# Side-chain recognition between a minibinder and gamma-glutamylcyclotransferase

The target, a gamma-glutamylcyclotransferase from Cytophagales: MKKQANYLFVYGTLMRGFNNPFAATLRKHSSFAGLGHFTGELYRISWYPGALYLPKSTTSVHGEVYKLIHFETLIEQLDLYEEIDSNEAQSLYIRREVPVMTERQEVISCWTYLYNQPVLAADLIPSGRFTA

The starting design, a minibinder of 79 residues: SEEAKRAFIDFLRRFIARLEDALARGQSERIAEFSDSSLQFFRSLLDRATRRGMPKKSLNFLSKEAAEQKVLFERLLRQ

A model of the two together, with the target as the first chain:
Amino acid sequence: MKKQANYLFVYGTLMRGFNNPFAATLRKHSSFAGLGHFTGELYRISWYPGALYLPKSTTSVHGEVYKLIHFETLIEQLDLYEEIDSNEAQSLYIRREVPVMTERQEVISCWTYLYNQPVLAADLIPSGRFTA
Amino acid sequence: SEEAKRAFIDFLRRFIARLEDALARGQSERIAEFSDSSLQFFRSLLDRATRRGMPKKSLNFLSKEAAEQKVLFERLLRQ
């Protein structure tokens, strides 16, 4: 826990298949490290998703792992995109490290943007996989 | 400010309508791909901006990024 992770796990609009400027920026300034998942729940908030990290859940959130080349610069832009607020209670997302199980059956500690506002049970995505 | 937020919302609504029109008109494959993926992005921003207050730093940052996307779209239309 002394070493800051240089990995980002994305499960929503930053994934490949989404052609917005922030997904493009991520791909330009990182290397794809594979597919993975963490235990939790995925919700369709609107045109974008939100995930909860729930280590005892029977469901998983699936996504993509990226190794960030210029971590501080890139993460600052992504924090603005995700509307990270200095007042954490008001923040749309919070950035946390979570254990991600990769397809190679390795656990990598990754930063990810966890949804930080109320969710509705009816909005659950049972598959844990977001599509547009 | 409330004026900046309102201006951003107005911009988003107008640009979403332009992207929808481009798809309806059967533009080139490149314009259609840009428009389709951009609609997801812009509809997300509109929902977030109208549903709840966006932090000031994020509003300024995203307004700039959204304007740059409009410039890219206009270049595609001219090609």

The site on the target combined a hydrophobic patch (Pro21, Phe22, Leu80 and Tyr81) with loops bearing Asn19, the Ser46–Trp47–Tyr48 segment, and the acidic Glu83 and Asp85. The binder covered the patch with Phe41 from its second helix and Phe61, Leu62 and Glu65 from its third. Its Gln40, Ser44 and Asp47 hydrogen-bonded to the target's Trp47 loop, while its Arg48 formed a salt bridge with target Glu83.

All structures and changes in binding described here were predicted by computation, not measured. Each variant was compared with the parent sequence, the best design up to that point.

## F41L/E65R

This pair was predicted to be neutral, and the parent sequence was kept. Binder Leu41 touched the same target residues as phenylalanine had (Asn20, Pro21, Phe22 and Tyr81), suggesting that an aliphatic group could replace the ring. Binder Arg65 stayed against target Phe22 despite the charge reversal and added a hydrogen bond to target Thr25.

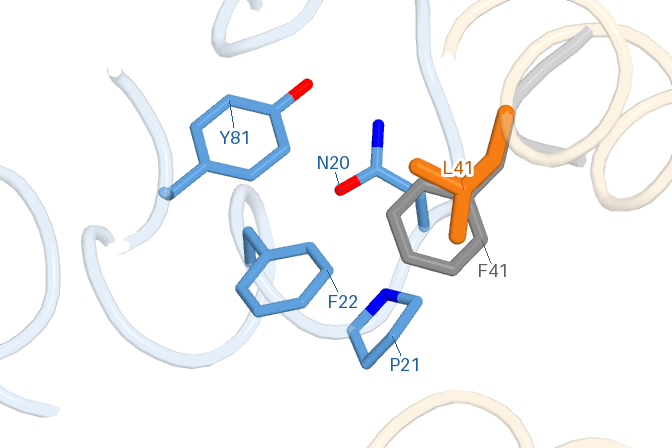
F41L, with the old side chain gray, the new one orange, and target Asn20, Pro21, Phe22 and Tyr81 blue. Here and below, any dashes link polar atoms that lie close in one sampled model; the text follows the consensus of the predictions, so the two can differ.

## S44G/M54R

The modelled interface deteriorated sharply. Binder Gly44 lacked the hydroxyl that had bonded to the target's Trp47 backbone. In the binder's loop, Arg54 exchanged methionine's packing against target Glu83 for a salt bridge with Asp85. Binder Pro55 and Ser58 also left Glu83, and Ser58 lost its bond to the target's Leu80 backbone, so the new ion pair may have cost more than it supplied.

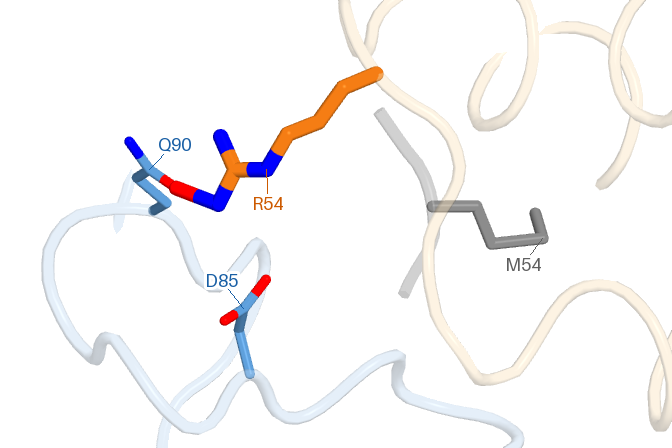
M54R near target Asp85 and Gln90, with the old binder superposed on the new pose.

## F41H/R48Q

The predicted effect was strongly negative, and the binder could not be placed reliably. Its Phe41 had covered the hydrophobic patch, while its Arg48 had engaged target Tyr48, Glu83, Leu92 and the Tyr81 backbone. A more polar ring and the loss of a positive charge were both plausible causes.

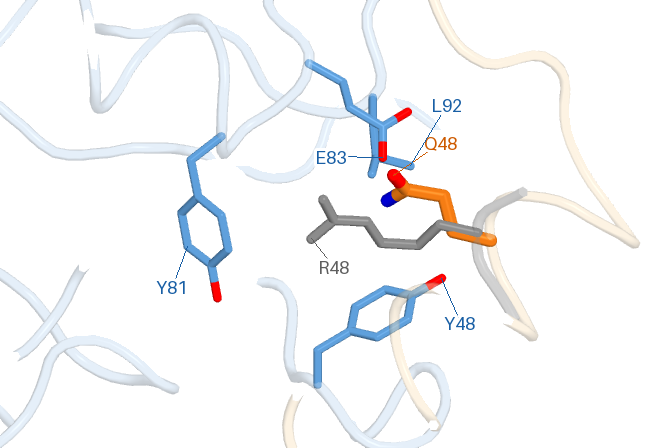
R48Q, overlaid on the earlier pose, among target Tyr48, Tyr81, Glu83 and Leu92.

## S44G/F61L

This variant was superior by the score and became the parent sequence. On the binder's third helix, Leu61 retained target Phe22 and Leu80 but gave up Gln77. Binder Lys57 gained contact with target Leu80, while binder Phe41 lost Tyr81. Gly44 again forfeited serine's hydrogen bond, which implicated M54R in the earlier decline. The smaller leucine may have fitted the patch better, although neither mutation was tested alone.

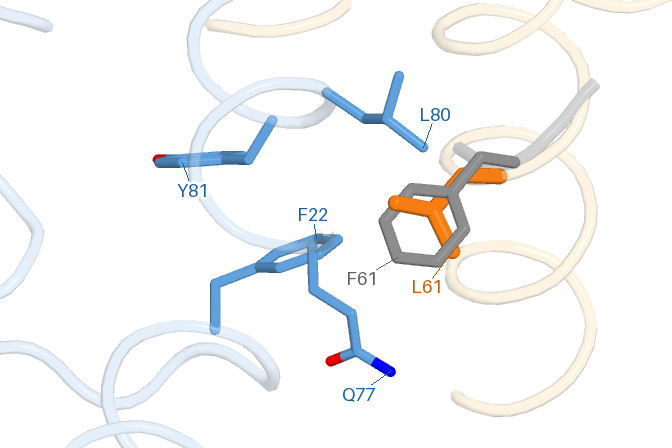
F61L beside target Phe22, Gln77, Leu80 and Tyr81.

## D47L/E65L

The two leucines were predicted to be highly deleterious, leaving no dependable binding geometry. Binder Asp47 had hydrogen-bonded to target Ser46 and Tyr48, which leucine could not do. Binder Glu65 had only rested against target Pro21 and Phe22, making position 47 the likelier source of trouble.

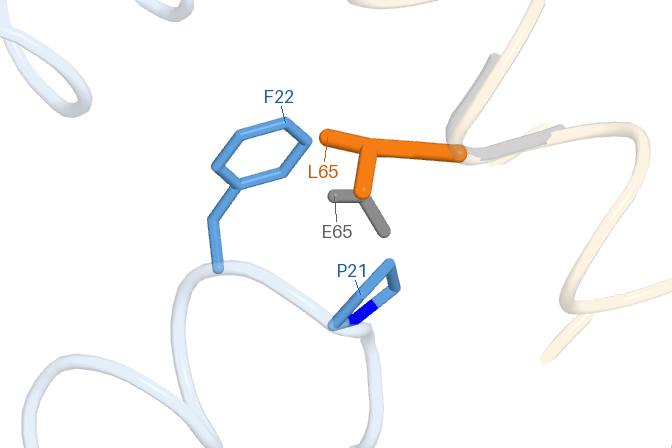
E65L, overlaid on the earlier pose, beside target Pro21 and Phe22.

## F41L/D47E

By the score, this combination was far inferior, and its placement was uncertain. Binder Leu41 had previously been tolerated on the hydrophobic patch, so suspicion fell on Glu47. Its extra methylene may have carried the carboxylate out of register with target Ser46 and Tyr48.

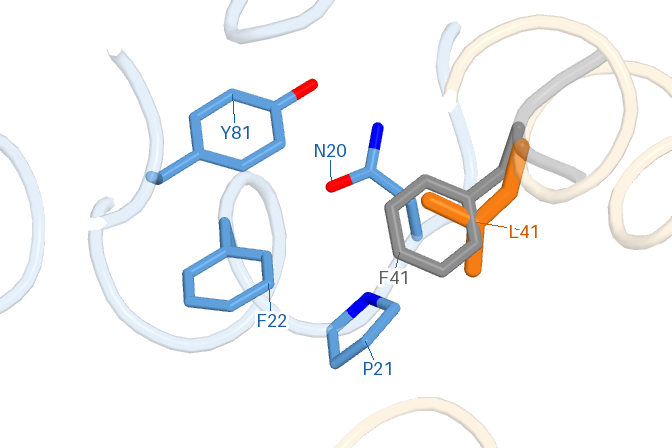
F41L, overlaid on the earlier pose, with target Asn20, Pro21, Phe22 and Tyr81.

## D47E/R51L

These mutations had a large negative predicted effect. Binder Glu47 kept a hydrogen bond to target Ser46 but lost the bond to Tyr48 and the packing against both. Binder Arg51 had merely grazed target Ile45 and Tyr48, and leucine made no lasting contact. Again, charge alone seemed insufficient at position 47.

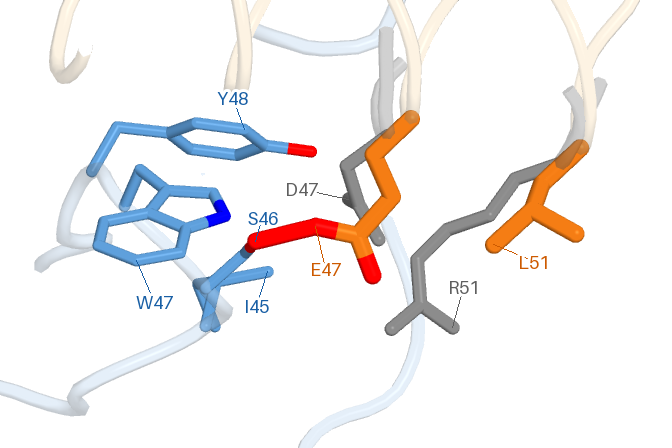
D47E and R51L alongside target Ile45, Ser46, Trp47 and Tyr48.

## S35D/R51A

The modelled interface improved, and both mutations joined S44G/F61L in the parent sequence. Binder Ser35, in the loop before the second helix, had lacked a stable partner, whereas aspartate hydrogen-bonded to and packed against target Asn19. Binder Ser37 gained contact with target Phe18 and a bond to the Asn19 backbone, and binder Gln40 settled against target Trp47.

Binder Ala51 made no steady contact, and Asp47 lost its hold on target Tyr48. A carboxylate suits the amide donor of asparagine and may have anchored this edge, but its contribution was not separated from that of R51A.

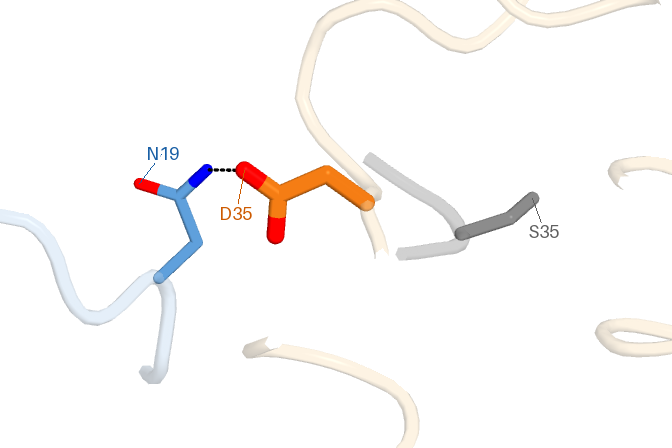
S35D beside target Asn19, with the old binder superposed on the new pose.

## A4E/G53P

The predicted effect was negligible, and neither mutation was retained. Binder position 4, on the first helix, had no steady target contact before or after. In the binder's loop, Pro53 only brushed target Glu83, as glycine had.

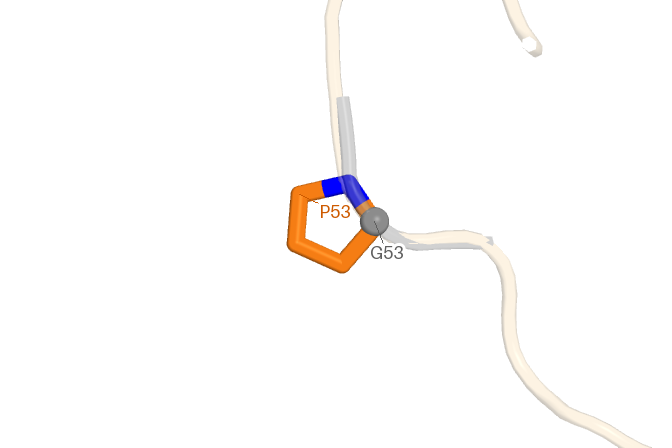
G53P, with no target residue near enough to be drawn.

## F41M/R52N

This variant was markedly inferior by the score, with no trustworthy pose. In the parent sequence, binder Arg52 formed a salt bridge with target Glu83, bonded to the Gln90 backbone and lay against Leu92. Asparagine offered neither the charge nor the reach, although a flexible methionine in place of binder Phe41 may also have contributed.

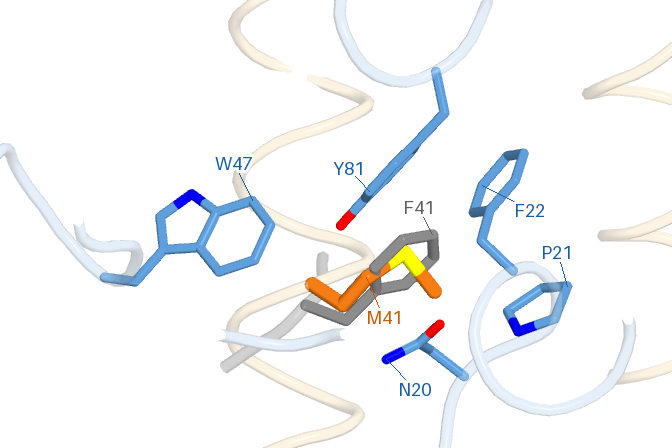
F41M among target Asn20, Pro21, Phe22, Trp47 and Tyr81.

## N60R/E65V

The pair was predicted to be neutral and was not carried forward. Binder position 60 had no stable partner in either form. Binder Val65 lay against target Pro21 and Phe22 just as glutamate had, suggesting that this contact did not require a charge.

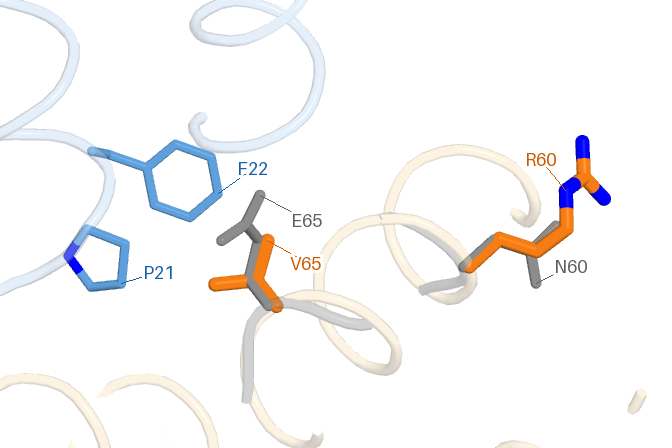
E65V and N60R, with target Pro21 and Phe22.

## Q40E/Q69E

Exchanging these amides for acids made the modelled interface deteriorate greatly. Binder Gln40 had bonded to the target's Trp47 backbone and packed against Trp47 and Ala132, but glutamate only skimmed them, perhaps because it could not donate a hydrogen bond. Binder Glu69 preserved the contact with target Pro21.

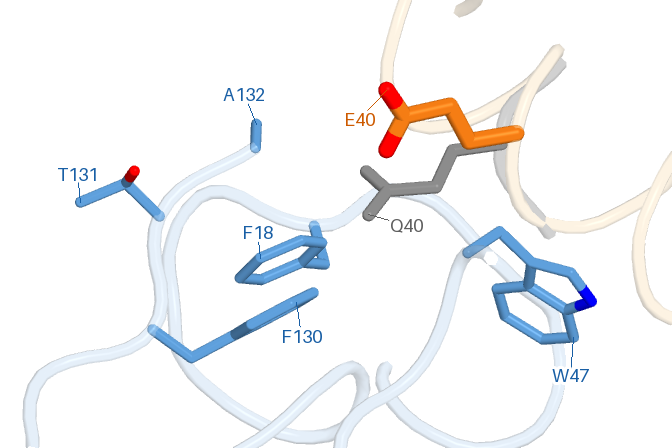
Q40E among target Phe18, Trp47, Phe130, Thr131 and Ala132.

## E33K/K57F

The prediction was strongly deleterious, and no reliable arrangement emerged. Binder Glu33 had made only glancing contact with target Asn19, and binder Lys57 had leaned on target Leu80. These modest contacts did not explain so large a decline.

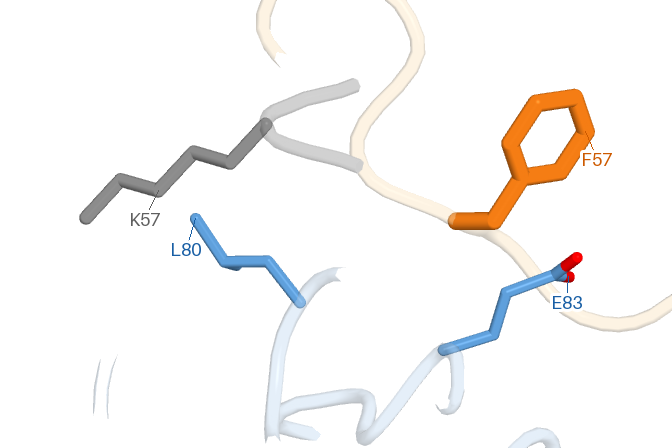
K57F, overlaid on the earlier pose, near target Leu80 and Glu83.

## S58P/E65H

A large negative effect was predicted, with the binder's position unresolved. Its Ser58 had bonded to the target's Leu80 backbone and touched Glu83. Proline removed that hydroxyl and probably strained the third helix, though a cost from binder His65 near target Pro21 and Phe22 could not be excluded.

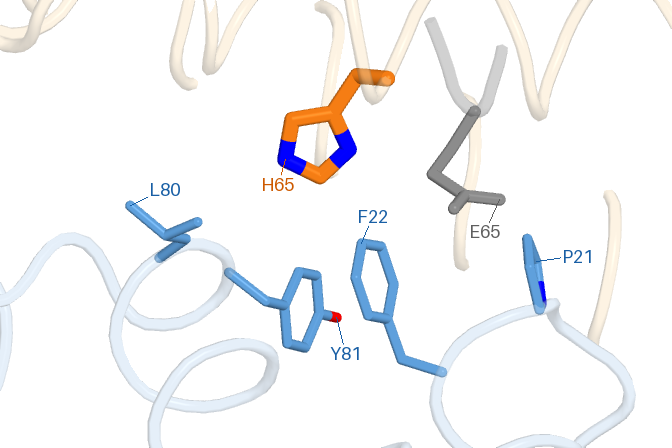
E65H with target Pro21, Phe22, Leu80 and Tyr81.

## R52Q/L61E

This variant proved far inferior by the score and could not be positioned with confidence. Binder Gln52 lacked the charge that had paired with target Glu83, while binder Glu61 put a carboxylate where leucine had met target Phe22 and Leu80. Either mismatch might have sufficed.

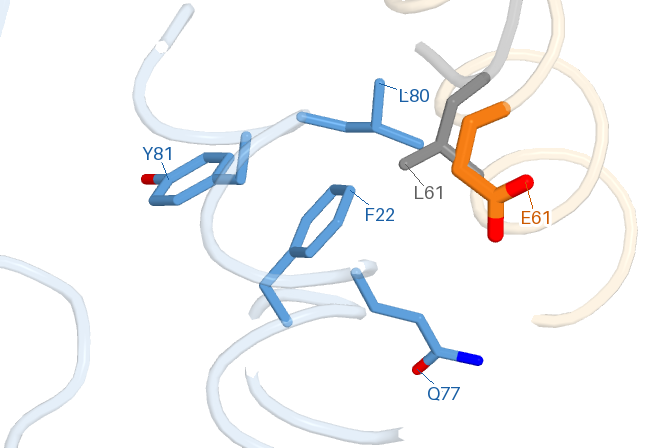
L61E beside target Phe22, Gln77, Leu80 and Tyr81.

## S38Y/Q69I

The modelled interface deteriorated severely. On the binder's second helix, Tyr38 spread over target Asn19, Asn20 and Pro21 but lost serine's hydrogen bond to the Asn19 backbone. Binder Ile69 still touched target Pro21. Added bulk apparently did not replace a well-placed hydroxyl, although both poorly scoring variants at position 69 also left Gln69 as a possible contributor.

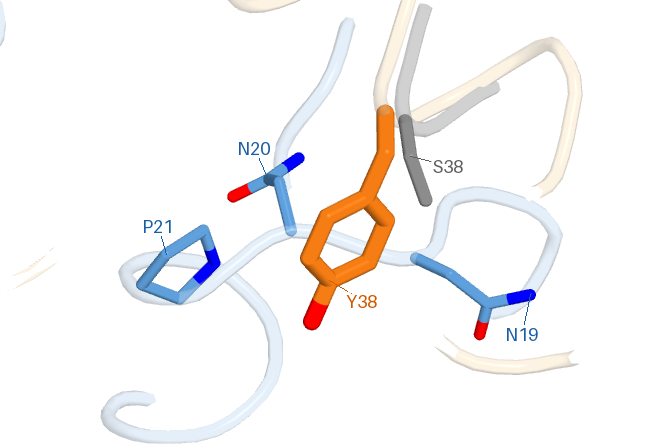
S38Y against target Asn19, Asn20 and Pro21.

## F41K/E65M

These mutations were predicted to be very deleterious and yielded no credible pose. Binder position 65 had accepted arginine and valine, so the likelier cause was binder Lys41, which brought a charge to the position facing target Pro21, Phe22 and Tyr81.

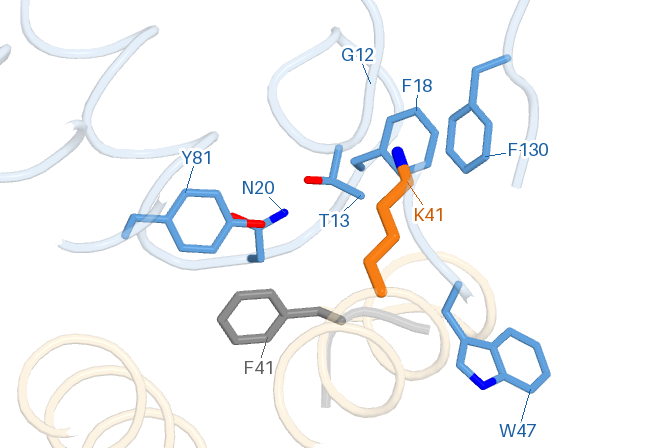
F41K, overlaid on the earlier pose, with target residues including Phe18, Asn20, Trp47 and Tyr81.

## The resulting design and the site's preferences

The best design carried S35D/S44G/R51A/F61L. It was far superior to the starting design by the score, and its interface was predicted with confidence.

Its sequence: SEEAKRAFIDFLRRFIARLEDALARGQSERIAEFDDSSLQFFRGLLDRATARGMPKKSLNLLSKEAAEQKVLFERLLRQ

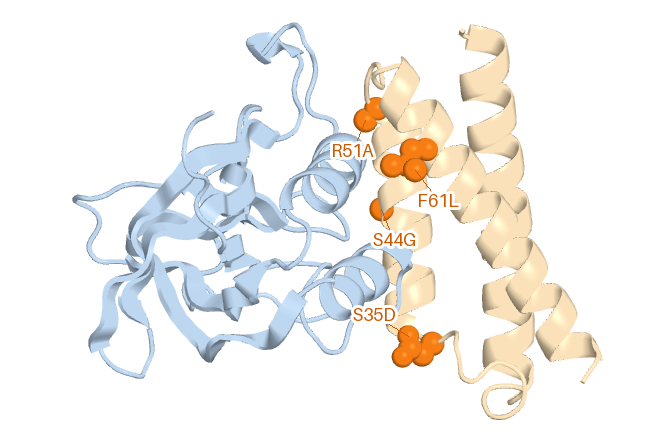
The whole final complex, with the target pale blue, the binder pale orange, and side chains that differ from the start as orange spheres.

Because mutations came in pairs, preferences at single positions remained inferences. Over the target's hydrophobic patch, the predictions favored nonpolar binder residues: phenylalanine at 41 (leucine was tolerated in one pairing) and leucine at 61, beside the unchanged Leu62. Opposite target Glu83, they favored the long, positive side chains of binder Arg48 and Arg52, with Met54 packing alongside. Around these, they favored hydrogen-bonding groups of suitable length: binder Asp35, Ser37 and Ser38 at target Asn19, binder Gln40 and Asp47 at the target's Trp47 loop, and binder Ser58 at the target's Leu80 backbone.

Small residues sufficed at binder positions 44 and 51, and positions 4, 53, 60 and 65 allowed some variation. The predictions favored avoiding polar or charged groups at 41 and 61, loss of the arginines at 48 and 52, an acid at 40, a longer or nonpolar residue at 47, bulk at 38, arginine at 54 and proline at 58.